# Mutating a minibinder against a DUF4325 domain-containing protein

The target is a DUF4325 domain-containing protein.

Target sequence: MKQINIAEEYTITPGARYKKDGAFSGEDFREKYLEPLFVTGDKSKITIVLDGTMGYATSFLEESFGGLVRKFGDKYTNEEIFNRFIFISDEEPACIDEIKQYILEARYSK

Starting binder: MSEEEEKKEKEINLFLLSGYLIKKLGPLIKEGDEEKAKKIRRLARKQMKITNITKEELINYLRSEGEYEYAELADKFFSQ

Here is the predicted structure of the unmutated complex.
């Protein structure tokens, strides 16, 4: 059982989309915290605690989670990627729906 | 990283940290929710360490923005 608390472990001020745009980007978060958990054969749930931060730009969330589809879409369906996660977002419940949409709508391109 | 890039990054981090305190800590103090306020205080201190922001830099920034009440709060907040 794996939990990632963004405010506790990463930052209270999530940033922009790409590392080139500044610190604590969605690209950076995905690479450091999410991608390592996608190991072949590991279907265990990943709990993401979103509460405690200043909030999240849409570009941060899309790059962090939609980017998983772009990275791993040759191995997993969008639904399989989404189903790896349990989200806790009591402060901003709408973030969960946004992340779901980003994951399910992202496209893997060969 | 150039000195100009480091200075700009520090200014951005000061802006973000100040906003975090005002948005997250302010209401909790008003409500008297000490447990949540302690958590926000701890998280802000961790962020200061990560971004190399000193108490004095934060206080000076808040004063320069006219946030004198929060500057005084930050002084008390991070003296411990």
């Amino acid at each position: 059982m794996k939990q990632i608390n963004i405010a506790e472990e990463y930052t209270i001020t999530p940033g922009a989309r790409y590392k080139k745009d500044g610190a604590f980007s969605g690209e950076d978060f995905r690479e450091k915290y999410l991608e390592p958990l996608f190991v072949t054969g590991d279907k265990s749930k990943i709990t993401i605690v979103l509460d405690g931060t200043m909030g999240y730009a849409t570009s941060f969330l899309e790059e962090s989670f939609g980017g998983l589809v772009r990275k791993f879409g040759d191995k997993y369906t969008n639904e399989e990627i989404f189903n790896r996660f349990i989200f806790i977002s009591d402060e901003e419940p709408a973030c969960i729906d946004e992340i779901k949409q980003y994951i399910l709508e992202a496209r893997y391109s060969k | 990283m150039s000195e100009e890039e480091e200075k700009k990054e520090k200014e951005i981090n000061l802006f973000l940290l100040s906003g975090y305190l005002i948005k997250k800590l302010g209401p909790l103090i008003k409500e008297g929710d000490e447990e949540k306020a302690k958590k926000i205080r701890r998280l802000a201190r961790k962020q200061m360490k990560i971004t190399n922001i000193t108490k004095e830099e934060l206080i000076n920034y808040l004063r320069s923005e006219g946030e004198y009440e929060y500057a005084e709060l930050a002084d008390k907040f991070f003296s411990q």

Every structure and every change in binding described here comes from computer prediction, with nothing measured in the lab.

## 1. L43N+Q47E

The starting binder is the first template, the design a mutant is built on and compared with. On its second helix, L43 rests against target A7 and E8, while Q47 hydrogen-bonds to target T11 and the I12 backbone, and also packs against I12.

Predicted binding is weaker. The mutant has no reliable placement on the target, so its contacts cannot be read. Losing leucine's hydrophobic surface could hurt, as could replacing an amide with a charged group that cannot donate hydrogen bonds.

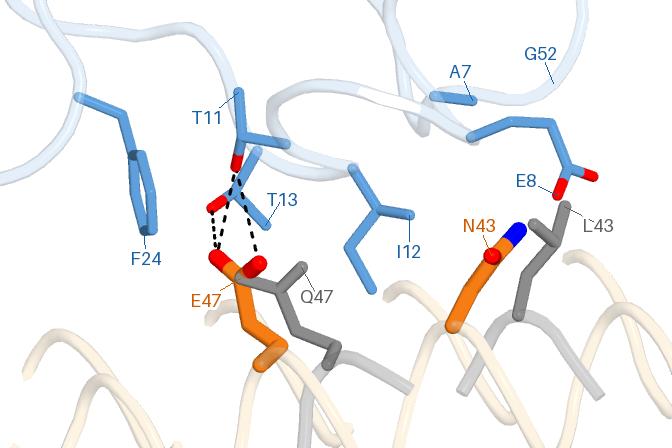
Q47E and L43N beside target A7, E8, T11 and I12, with old side chains in gray, new ones in orange and target residues in blue. Dashes in these pictures mark polar contacts in a single prediction; the description keeps to bonds found in a majority of the models.

## 2. Q47M

Binder Q47, the partner of target T11 and I12, now changes alone. Predicted binding is much weaker, and the arrangement of the complex is uncertain. Methionine is about as long as glutamine but lacks its amide, which suggests that this site needs hydrogen bonding as well as bulk.

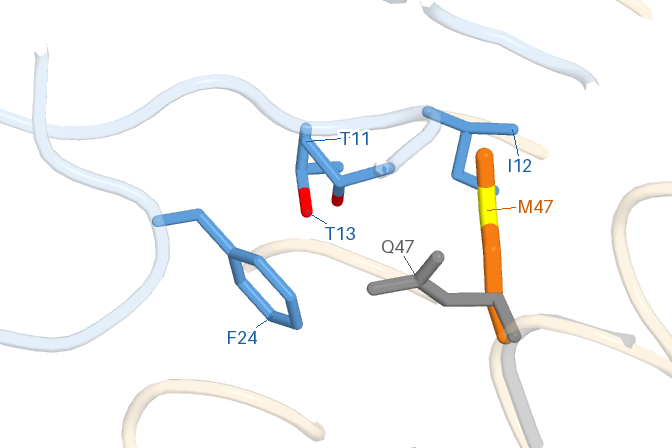
Q47M laid onto the template's pose, with target T11, I12, T13 and F24.

## 3. Y20E+K23M+R42E

On the binder's first helix, Y20 lies against target I12, T53 and M54 and hydrogen-bonds to the G52 backbone. Binder K23 also touches M54, and R42, on the second helix, forms a salt bridge with target E8.

This mutant has far weaker predicted binding and no dependable pose. Removing the aromatic ring and putting a negative charge opposite target E8 are both plausible causes, though the mutations cannot be separated.

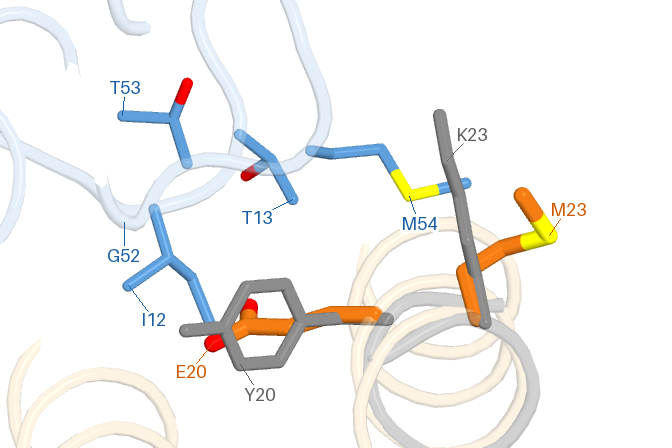
Y20E and K23M overlaid on the template's pose, near target I12, G52, T53 and M54.

## 4. G19A+Y20F

Binder G19, which only grazes target M54, gains a methyl group. Y20 keeps its ring but gives up the hydroxyl that reaches the target's G52 backbone.

Predicted binding weakens, and the binder cannot be placed with confidence. The hydroxyl may matter in this template, or alanine may crowd M54.

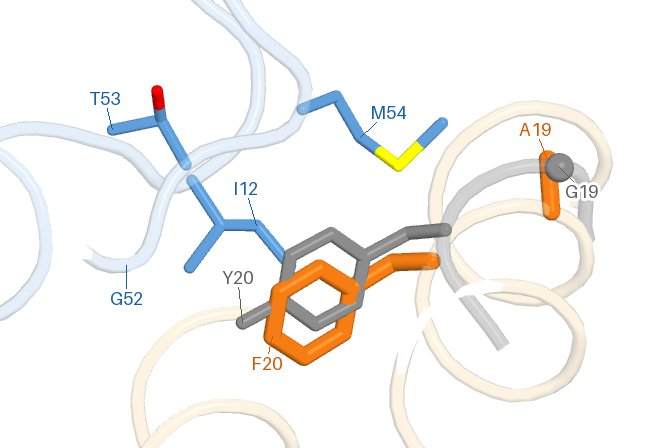
Y20F and G19A with target I12, G52, T53 and M54.

## 5. I40F

I40, on the binder's second helix, has no consistent contact with the target. With phenylalanine there, predicted binding is about the same, and the template stays.

F40 brushes target G52 and E91. Binder L43 picks up target I12 and Q47 gains a hydrogen bond to target T13, but K46 loses its salt bridge with target E8. These shifts may roughly cancel.

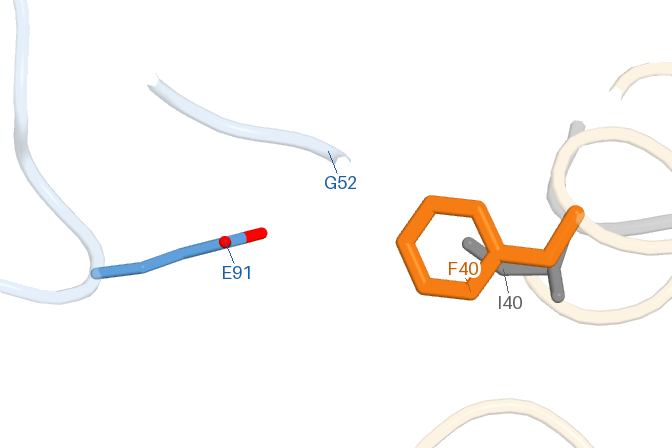
I40F near target G52 and E91.

## 6. K30D+I50K

Binder K30, on the first helix, lacks a regular target partner, while I50, on the second, leans on target F24. Predicted binding is stronger, and this mutant becomes the template.

K50 hydrogen-bonds to the backbone of target Y10, while D30 stays out of contact. Binder L43 now reaches target I12, Q47 trades its bond to the I12 backbone for one to target T13, and Y20 loses its bond to target G52. Lysine's long reach and terminal hydrogen-bond donor probably suit the Y10 backbone, although K30D may contribute too.

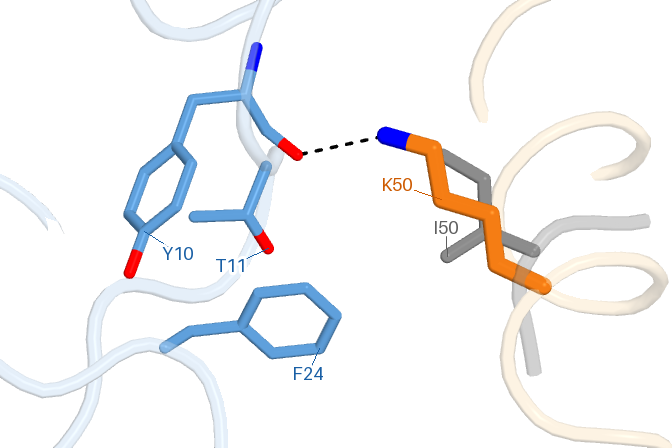
I50K with target Y10, T11 and F24.

## 7. E9Y

Early in the binder's first helix, E9 makes glancing contact with target A23. Tyrosine leaves predicted binding essentially unchanged and is not kept.

Y9 hydrogen-bonds to the backbone of target K19 and sits against G22. Contacts at this edge may be too exposed to add much.

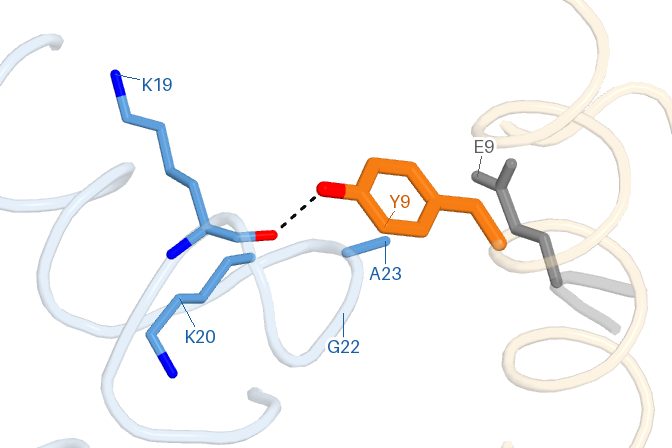
E9Y alongside target K19, K20, G22 and A23.

## 8. L16D+Q47M

Binder L16, on the first helix, presses against target T13. Binder Q47 hydrogen-bonds to that same threonine and to T11, and touches target I12.

The pair makes predicted binding much weaker, with no trustworthy pose. Q47M was already damaging alone, so the cost of L16D is unknown, though burying an aspartate where leucine packed is usually unfavorable.

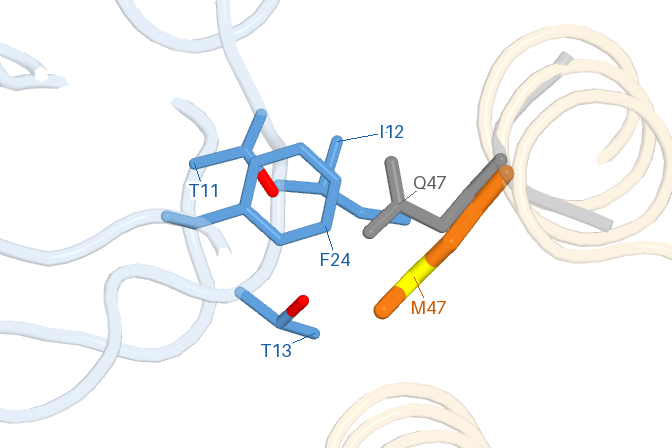
Q47M superimposed on the template's pose, among target T11, I12, T13 and F24.

## 9. R42L+K50Y

Binder R42 pairs with target E8, and K50 bonds to the target's Y10 backbone. Replacing both gives weaker predicted binding and leaves the binder's position unclear.

Leucine cannot form the salt bridge, and a rigid tyrosine may miss the backbone that lysine reaches. Losing positive charge near an acidic stretch of the target could also contribute.

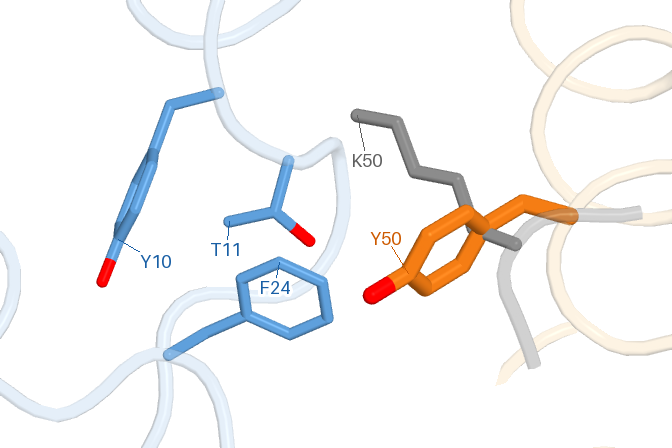
K50Y next to target Y10, T11 and F24.

## 10. L16M

Binder L16, which contacts target T13, becomes another hydrophobic residue. Predicted binding strengthens, and L16M joins the template.

M16 still packs against T13, so the contacts show no obvious cause. The unbranched, flexible methionine may simply fit this target loop more closely.

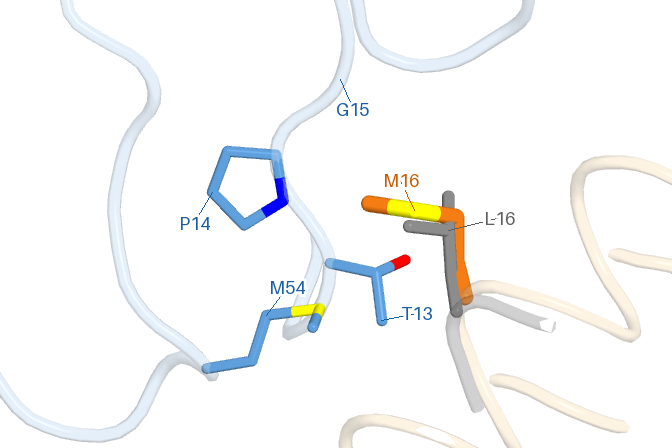
L16M with target T13, P14, G15 and M54.

## 11. I40F

Binder I40, still without a lasting target contact, becomes phenylalanine in the updated template. This time predicted binding is weaker.

F40 does not engage the target either, and binder K46 regains its salt bridge with target E8, so the contacts do not explain the decline. A mutation that is neutral in one template can be costly in another.

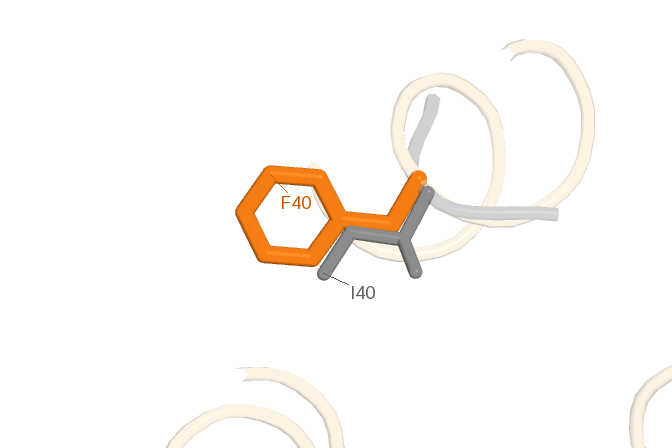
I40F, with no target residue close enough to draw.

## 12. I40F+L73I

I40F is now paired with a mutation on the binder's fourth helix. Neither I40 nor L73 touches the target consistently. The result is weaker predicted binding.

F40 settles against target G52, while I73 stays clear. Binder Y20 bonds to the G52 backbone and K46 pairs with target E8. However, binder K23 loses the packing and backbone hydrogen bond it has with target M54 in the template, and K50 comes off target F24. The ring may shift the binder at the expense of more useful contacts, though L73I could play a part.

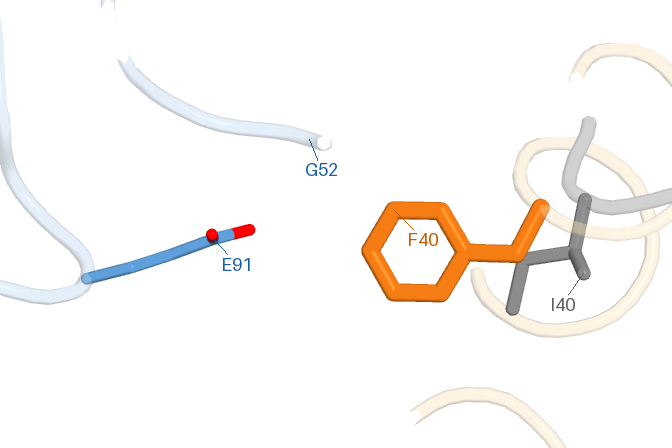
I40F beside target G52 and E91.

## 13. K23F+I40F+A44T

Binder K23 lies along target M54 and hydrogen-bonds to its backbone. Binder I40 has no stable partner, and A44 just reaches target I12. Together, the mutations weaken predicted binding.

Neither phenylalanine holds a target contact, and T44 remains marginal. Binder K50 again leaves target F24, while Y20 and K46 recover their bonds to target G52 and E8. The lost hold on M54 is a likely factor, but I40F alone already hurts this template.

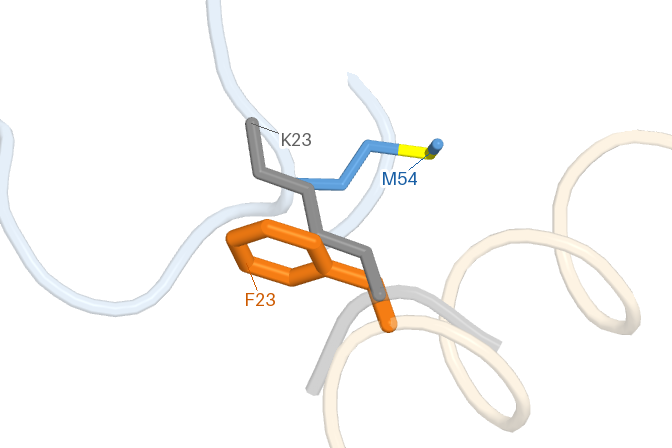
K23F and target M54.

## 14. T51D

T51, on the binder's second helix, sits against the ring of target F24. With aspartate in its place, predicted binding is far weaker.

D51 loses that contact, and the disruption spreads. Binder Q47 lets go of target T13 and F24, and L43 moves from target I12 to G52, whose backbone binder Y20 also engages. Threonine's methyl group probably suits the aromatic surface, whereas a carboxylate prefers water.

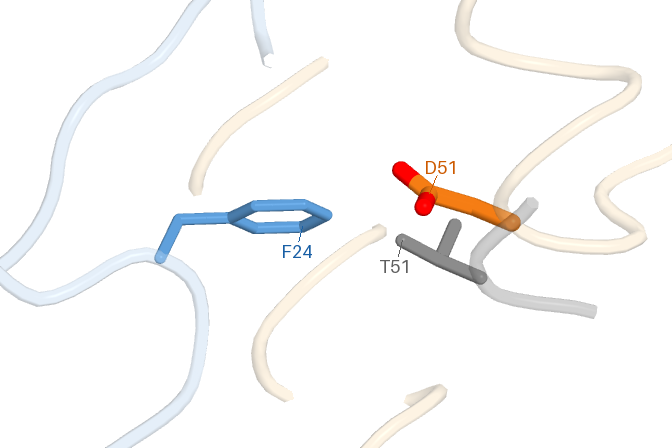
T51D and target F24.

## 15. E11I+L28I+K76E

Binder E11 and L28 are on the first helix and K76 is on the fourth, all without persistent target contacts. Predicted binding comes out stronger, and the template takes on all three mutations.

The new residues also stay off the target, and binder K24 loses a hydrogen bond to the target's T53 backbone, so the contacts do not account for the gain. Altered helix packing or charge distribution might, but no single mutation can be credited.

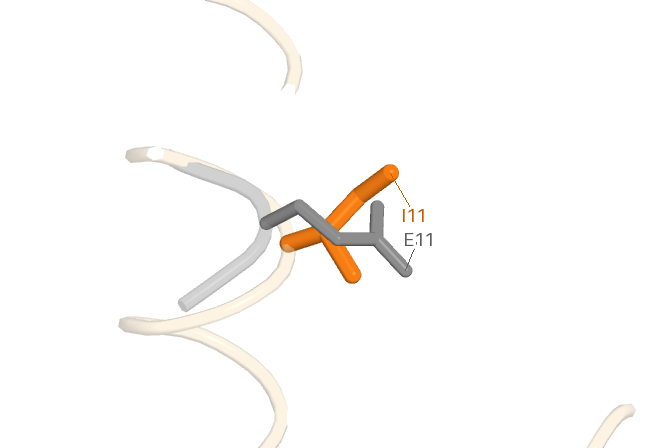
E11I, with no target residue near enough to show.

## 16. I12H+Q47S

The binder's own I12 skims target D21. Binder Q47 hydrogen-bonds to target T11 and T13 and nestles against target I12 and F24. Predicted binding becomes much weaker, so the template stands.

H12 makes no sustained contact. S47 keeps only the packing against target I12, while binder Y20 regains its bond to target G52. Serine is probably too short to bridge the threonines, although I12H may share the blame.

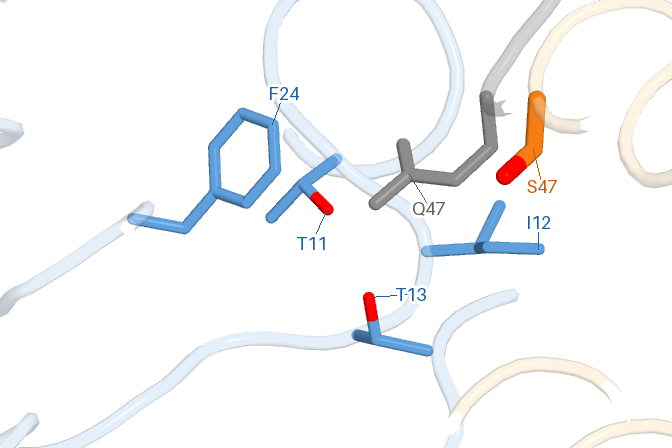
Q47S with target T11, I12, T13 and F24.

## The resulting design

The best design is mutant 15, which carries E11I+L16M+L28I+K30D+I50K+K76E relative to the start. Its predicted binding is far stronger than the starting binder's, and its interface is modelled with confidence.

Final sequence: MSEEEEKKEKIINLFMLSGYLIKKLGPIIDEGDEEKAKKIRRLARKQMKKTNITKEELINYLRSEGEYEYAELADEFFSQ

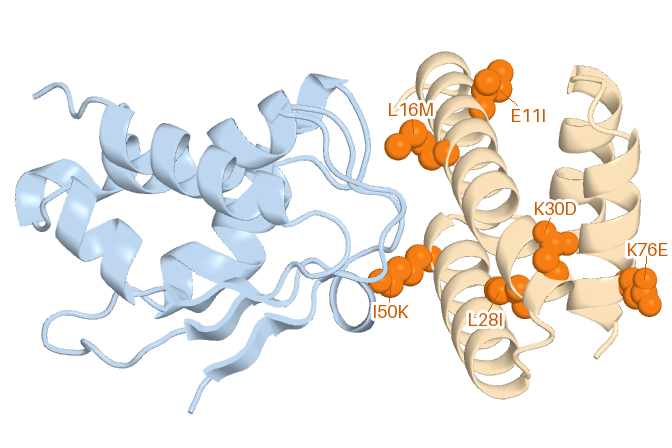
The whole final complex, with the target in pale blue, the binder in pale orange and side chains that differ from the start as orange spheres.

## What this target wants

The predictions favor two binder helices covering the target's loop residues T11 to T13, F24, T53 and M54. The clearest preference is for glutamine at binder position 47, whose amide reaches both T11 and T13. Every mutant that replaces it fares worse, including methionine alone. Nearby, binder position 51 favors threonine over aspartate against target F24.

Hydrophobic packing surrounds those hydrogen bonds. Methionine is preferred to leucine at binder position 16, over target T13 and M54. The aromatic Y20 and aliphatic L43 cover target I12 and appear worth keeping, though neither is mutated alone.

Around the edge, the favored design uses long, positively charged side chains. Binder R42 and K46 engage target E8, K50 meets the target's Y10 backbone, K23 holds target M54, and K24 pairs with target E91.

The predictions argue against acidic residues at the binder's central packing positions, shortening position 47 or removing its amide, and phenylalanine at position 40. Extra contacts, as with binder E9Y, do not guarantee stronger predicted binding, while mutations outside the interface can still help.